A phenylalanine near the end of a greasy helix is the landmark of this site, which lies at the N-terminus of a thioesterase from an Acidobacteriota bacterium. Facing it is a 79-residue, three-helix minibinder. All structures and binding effects here are computed, and would need experiments to confirm them.

Target sequence: MLLLFRFLRVVIASIFRSRIDPLGESIVHFLVLPHDCDLNIHLNAGRYLSFMDVARIDLIGRTRLGRGLLKKGWRPIMGGCQVLYRREIRPFERFRIRSRVIGWDEKWFYLEHIAEKGADTFCAKATVRTLIRGKSGNVKPQDVLALVGAEGLRSPEYETF

Starting binder: SEVEFLEEAENPEYLAAVKSIRERGPKKQKKKAKKLLKLLKKYMKKVKKAIREGFTEESIKEFMEMDKEIIEAAYDLAD

This is the structural model for those sequences.
Amino acid sequence: MLLLFRFLRVVIASIFRSRIDPLGESIVHFLVLPHDCDLNIHLNAGRYLSFMDVARIDLIGRTRLGRGLLKKGWRPIMGGCQVLYRREIRPFERFRIRSRVIGWDEKWFYLEHIAEKGADTFCAKATVRTLIRGKSGNVKPQDVLALVGAEGLRSPEYETF
Amino acid sequence: SEVEFLEEAENPEYLAAVKSIRERGPKKQKKKAKKLLKLLKKYMKKVKKAIREGFTEESIKEFMEMDKEIIEAAYDLAD
């Protein structure tokens, strides 16, 4: 429930932020609230993924892929993730998530999310594998990139999980 | 929480920019800004009602449809 309304705010804000290239980096800042934490008084693993979902929305909006996805009725579906945790984030601490597309194959986009406190305190890294589902089946990454005229862009070399 | 949602929904970071366009923007963008602001006002009114009366599966579906309309209006304005 709370995540749904946080979603709309981030989507609209991303539309009015400066546009970035499809391979560019999105940065979103967050404040941890007590309800984001588990009983051990720090940000739990599941909530990291929830914040990364929100951060990914900023990436999609700023690359303008989001408008095309909306018009086509295409939905991003997370097919898997790997998260490496190093430092905890406590209630009322601020952190940021840096997000980018690191590559794609014939089916999946691979995204990276890096959570940091301040400029240089690494907290967590996720690699997320996402496909795009259309009404008639999965949509290939190059057809998704065509939404912004980037269908000829070649995938960078990437490491995945 | 409902209190956190109301605070975020009533004072979103982009609101001042949209209001500025409505007041001082080019003619076409003024119309688009007015449309977006009307949709946001209607949305907030429905949110306040849902907080007061409870959320149902049907009201959540309605909010998701309104989200799509609001997002498209925001894209229209940003073009």

Mutations are always in the binder. Each trial is compared with the reference, the best design up to that point.

## Trial 1

Does the E8W, Y14L, A74F variant gain or lose affinity?

Prediction: It loses affinity, and no reliable pose emerges. In the reference, binder Tyr14 lies against target Ile12, Ala13 and Phe16, binder Ala74 meets target Ile15 and Phe16, and binder Glu8 grazes target Arg6. Phenylalanine may overfill the space at 74, though any of the mutations could be responsible.

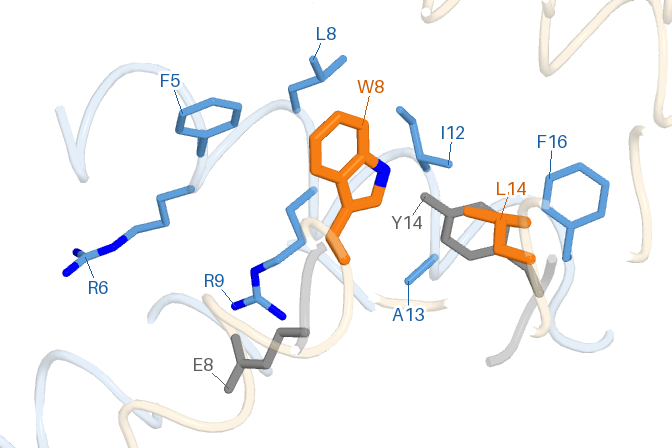
Y14L and E8W near target Arg6, Ile12 and Phe16, with old side chains gray, new ones orange and target residues blue. Only one of the repeated predictions is pictured each time, with dashes for its possible hydrogen bonds; the discussion ignores those that don't recur across predictions.

## Trial 2

Do E4K, E13I, Y75Q and L77K improve binding?

Prediction: No, binding declines, again without a dependable pose. Binder Glu4 had touched target Leu33, and binder Glu13 had paired with target Arg9. Binder Tyr75 and Leu77 had covered target Ile15 and Phe16 respectively, so polar replacements plausibly suit that oily surface poorly.

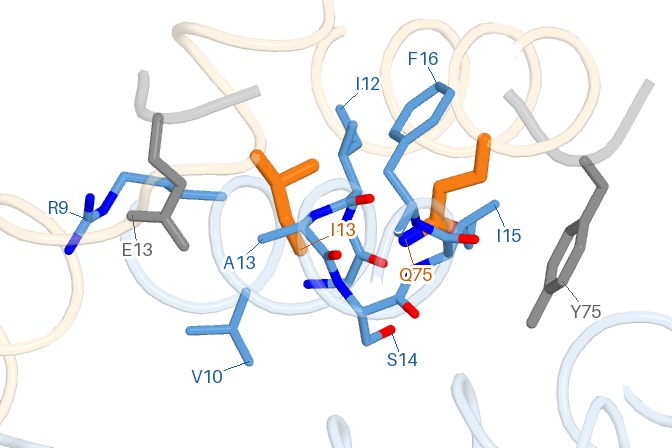
Y75Q and E13I laid onto the earlier pose, near target Arg9 and Ile15.

## Trial 3

Would N11M, E13D, Q29N and E72L make the binder worse or better?

Prediction: Better, and this becomes the reference. The pose shifts, and binder Met11 reaches target Ala13, Ser14 and Arg17, where asparagine had no steady contact. Binder Leu72 trades a salt bridge with target Arg67 for packing against target Leu70 and Lys71. Binder Asp13 gives up the bridge to target Arg9, while position 29 stays clear. The added nonpolar contact may outweigh the lost charge pairs.

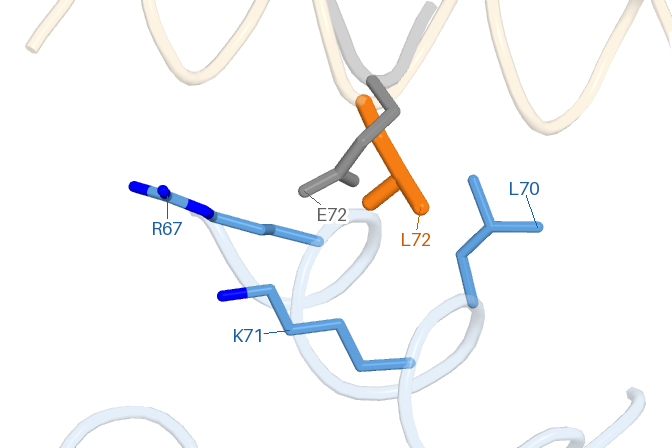
E72L beside target Arg67, Leu70 and Lys71.

## Trial 4

Are L6M, A17M and L77A favourable or unfavourable for binding?

Prediction: Favourable, so all are carried forward. Binder Met17 reaches target Phe16, which alanine did not, and binder Ile21 joins it. Binder Ala77 still touches that ring, while position 6 has no steady contact before or after. Fuller enclosure of the phenylalanine is a likely explanation.

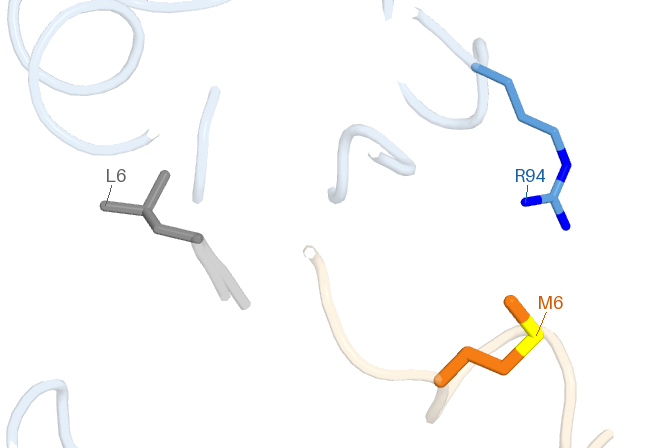
L6M near target Arg94, with the old binder laid onto the new pose.

## Trial 5

Following E7D, M11N, Y14K and A74L, how does the binder compare?

Prediction: It binds far worse, with no trustworthy pose. Binder Glu7 had only brushed target Arg9, but binder Met11 and Tyr14 had both rested on the target helix around Ala13. Making them polar may undo that packing, and leucine at 74 may crowd target Ile12 and Ile15.

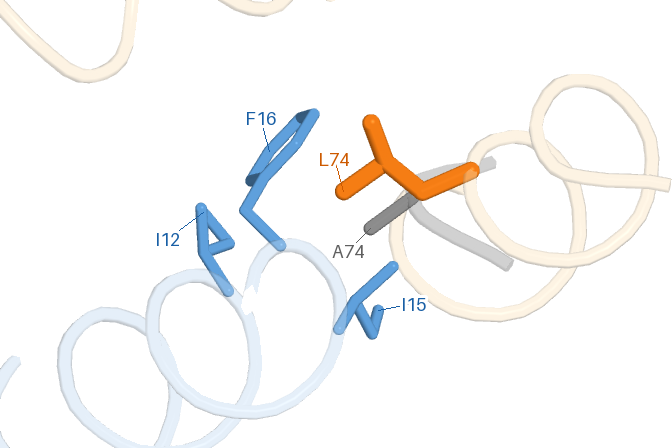
A74L beside target Ile12, Ile15 and Phe16.

## Trial 6

Does E7L alone gain or lose affinity?

Prediction: It gains affinity and becomes the reference. The glutamate had skimmed target Arg9 and the leucine has no steady partner, so the benefit seems indirect. In a shifted pose, binder Phe5 meets target Met1, while binder Glu10 touches target Leu3 and hydrogen-bonds to the backbone of target Leu4. Binder Glu8 leaves both a repulsion with target Asp36 and a salt bridge with target Arg47.

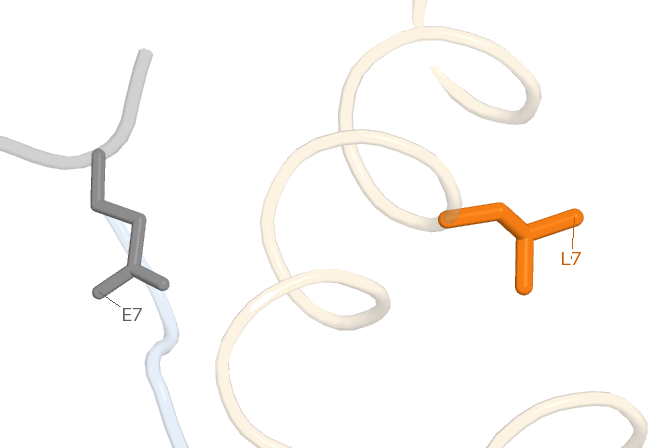
E7L with the old binder laid onto the new pose and no target residue close enough to draw.

## Trial 7

Is binding improved by Y14I, K19R, K42D and D67R?

Prediction: Yes, it improves, making this the reference. As the pose shifts, binder Ile14 settles against target Leu8, Arg9 and Ile12, whereas the tyrosine had lain on target Phe5. Binder Asp67 had touched target Leu8, but arginine there packs against target Leu4 and hydrogen-bonds to the backbone of target Leu4 and Arg6. Its long, donor-rich side chain seems suited to an exposed loop. Binder positions 19 and 42 make no steady contact.

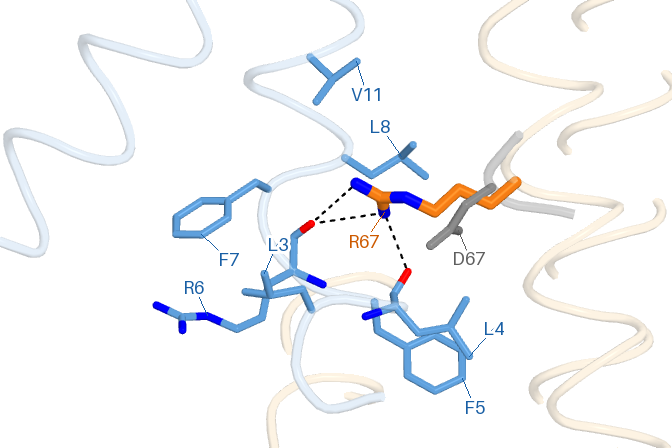
D67R beside target Leu4, Arg6 and Leu8.

## Trial 8

Would Y43F, V47A, R67V and Y75W make binding worse or better?

Prediction: Far worse. Binder positions 43 and 47 still touch target Phe5. Binder Val67 finds target Phe7 and Leu8 but cannot make the arginine's hydrogen bonds. Binder Trp75 keeps target Ile15 yet loses the tyrosine's bond to the backbone of target Arg67. Losing these backbone anchors probably contributes.

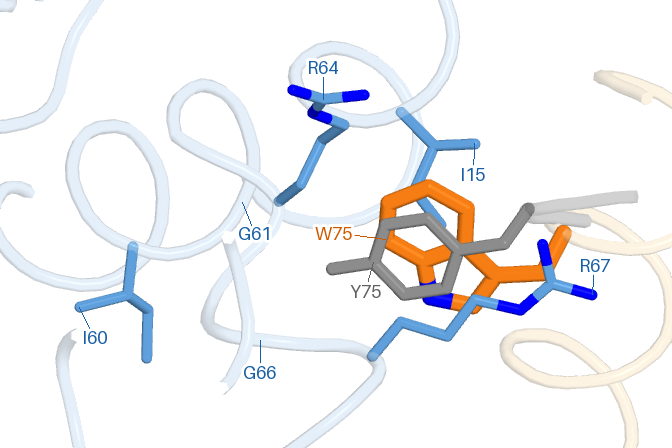
Y75W near target Ile15, Arg64, Gly66 and Arg67.

## Trial 9

Are E10K, D13E, I60V and I70V favourable or unfavourable?

Prediction: Strongly unfavourable. Binder Glu13 gains a salt bridge with target Arg9, and binder Val70 gains contact with target Leu8. However, binder Lys10 loses touch with target Arg9, perhaps through charge repulsion, and the shorter binder Val60 no longer reaches target Met1.

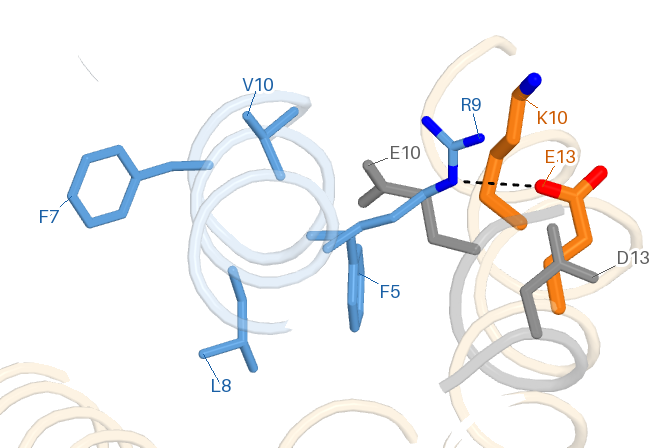
E10K and D13E near target Phe5, Leu8 and Arg9.

## Trial 10

With E10P, I14V and L36K, how does the binder compare?

Prediction: It binds far worse, and its placement is uncertain. Proline may disrupt the first helix where binder Glu10 met target Arg9. Valine offers target Leu8 and Ile12 less surface than binder Ile14 did, and lysine puts a charge where binder Leu36 touched target Phe16.

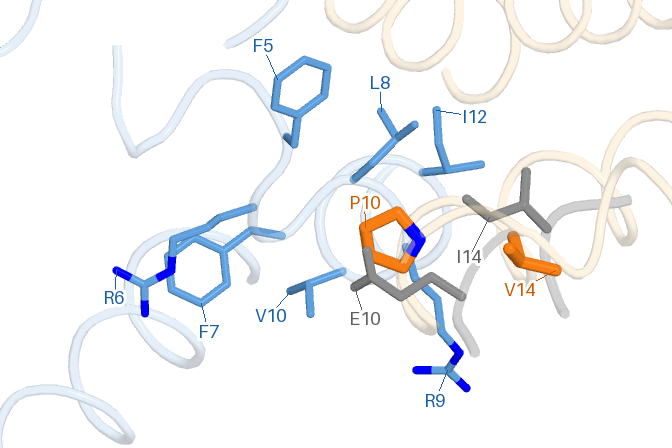
E10P and I14V laid onto the earlier pose, near target Leu8, Arg9 and Ile12.

## Trial 11

Does the I14Y, M17E, R67W, Y75Q variant gain or lose affinity?

Prediction: It loses a great deal, and no convincing pose is found. Binder Ile14 and Met17 had shared target Ile12, which may tolerate added bulk or charge poorly. The mutations also replace binder Arg67 and Tyr75, both hydrogen-bonded to target backbone. These possible causes cannot be separated.

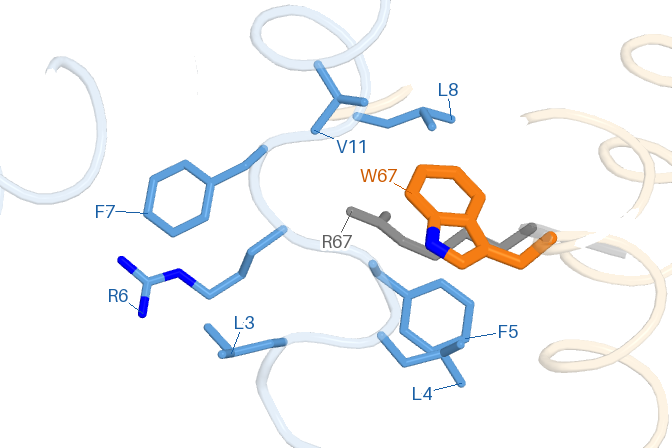
R67W laid onto the earlier pose, near target Leu4 and Arg6.

## Trial 12

Does I71N improve binding?

Prediction: No, binding declines sharply. Binder Ile71 had nestled against target Val11 and Leu70, while asparagine keeps only Val11 and the pose moves. An amide is probably a poor fit between these hydrocarbon side chains.

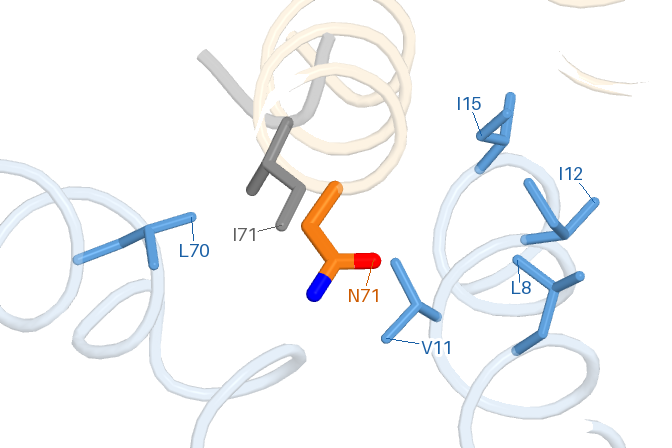
I71N among target Leu8, Val11 and Leu70.

## Trial 13

Would D13Y, L36M, Y43L and M64A make the binder worse or better?

Prediction: Much worse. The pose shifts, with binder Tyr13 still on target Arg9 and binder Met36 moving from target Phe16 to Ile15. Binder Leu43 loses the tyrosine's contact with target Phe5, and binder Ala64 falls short of target Leu4. The smaller side chains may leave the target's N-terminal loop poorly held.

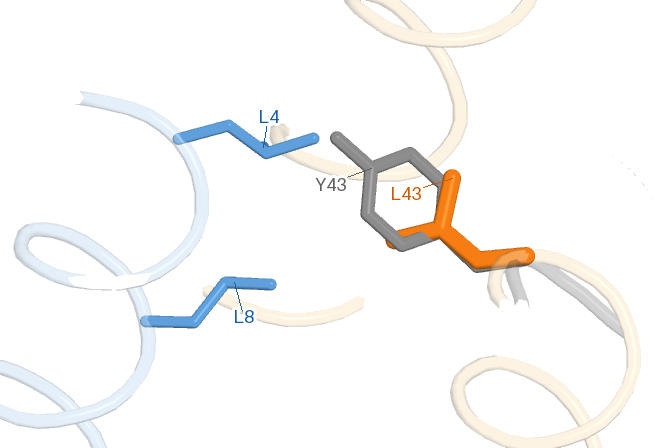
Y43L near target Leu4 and Leu8, with the old binder laid onto the new pose.

## Trial 14

Is L72F favourable or unfavourable?

Prediction: Strongly unfavourable. Binder Phe72 touches target Leu70 and Lys71 just as leucine did, so the local contacts do not explain the drop. The pose shifts and the binder's first helix loses contacts with target Arg6, Leu8 and Arg9, possibly a distant effect of the bulkier ring.

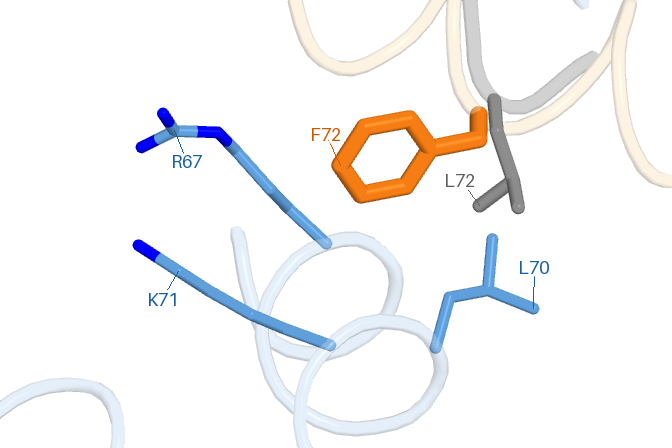
L72F near target Arg67, Leu70 and Lys71, with the old binder laid onto the new pose.

## Trial 15

After E2Q, E10G and D76E, how does the binder compare?

Prediction: It binds far worse, in an altered pose. Binder Gln2 loses the salt bridge to target Arg6, and binder Gly10 hardly reaches target Arg9. Binder Glu76 keeps its charge but not its bridge to target Arg67, suggesting that side-chain length matters too.

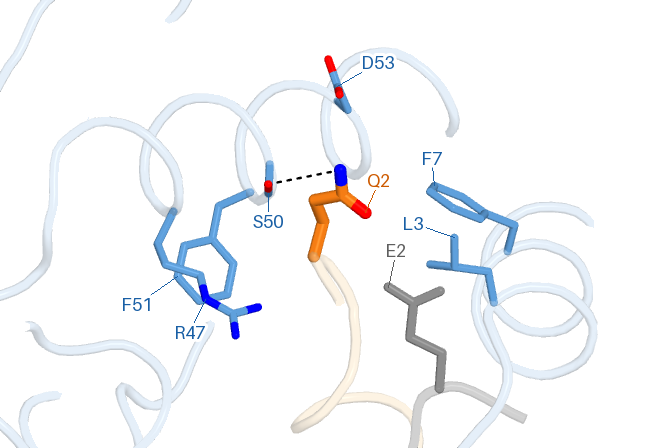
E2Q near target Leu3, Phe7 and Arg47, with the old binder laid onto the new pose.

## Trial 16

Does R67Q gain or lose affinity?

Prediction: It loses affinity heavily. Binder Gln67 keeps a hydrogen bond to the backbone of target Leu4, but loses both the packing against that residue and the bond to target Arg6. This lone mutation suggests that arginine's reach and multiple donors matter, beyond simple polarity.

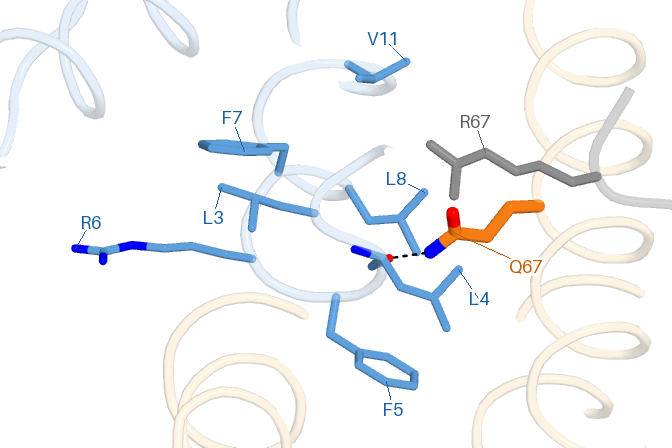
R67Q beside target Leu4 and Arg6.

## Trial 17

Is binding improved by F55A?

Prediction: No, it declines steeply. Binder Phe55, in the loop between the second and third helices, had rested against target Phe5, whereas alanine merely grazes target Met1. New contacts elsewhere, including a salt bridge from binder Asp79 to target Arg19, apparently cannot replace the aromatic packing.

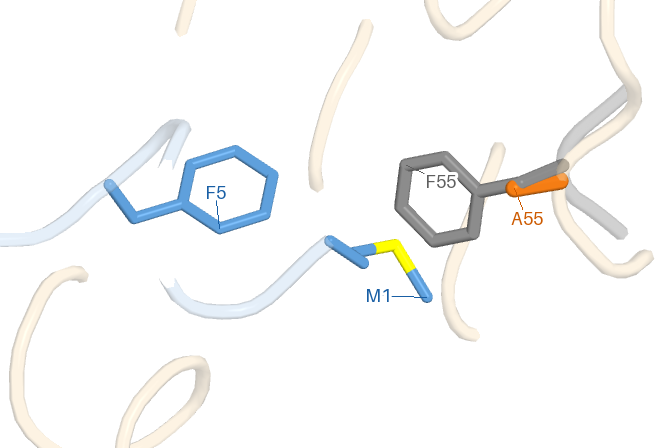
F55A near target Met1 and Phe5.

## What the target wants

The best design comes from trial 7 and also carries the mutations of trials 3, 4 and 6. It is predicted to bind far better than the start, with a confidently modelled interface.

Final binder: SEVEFMLEAEMPDILAMVRSIRERGPKKNKKKAKKLLKLLKDYMKKVKKAIREGFTEESIKEFMEMRKEIILAAYDAAD

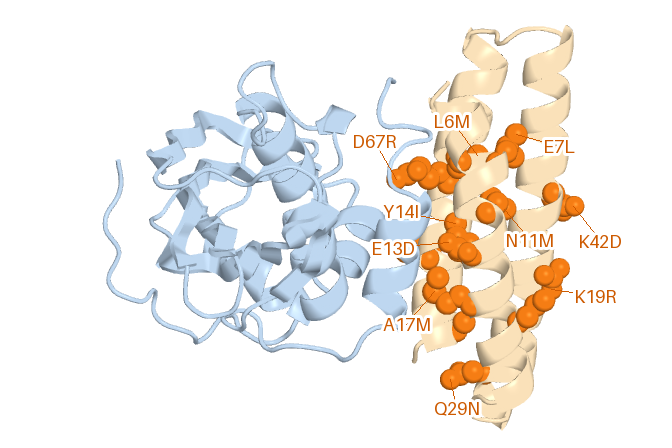
The final complex, with the target pale blue, the binder pale orange and side chains that differ from the start as orange spheres.

The predictions favor hydrophobic cover along the target's N-terminal loop and helix. Binder Tyr43, Val47, Phe55 and Phe63 gather around target Phe5. Binder Ile14 and Met17 cover target Ile12, while binder Met17, Ile21, Leu36 and alanines 74, 77 and 78 surround target Phe16. Binder Ile71 and Leu72 provide aliphatic packing against target Leu70.

Polar groups are favored where they have specific partners. Binder Arg67 and Tyr75 hydrogen-bond to target backbone, binder Glu2 pairs with target Arg6, and binder Asp76 and Asp79 pair with target Arg67.

Single mutations give the clearest modelled guidance: favor leucine over glutamate at binder position 7, and avoid alanine at 55, glutamine at 67, asparagine at 71 and phenylalanine at 72. Grouped mutations argue, less firmly, against enlarging binder Ala74, replacing binder Tyr75 or placing charges against target Phe16.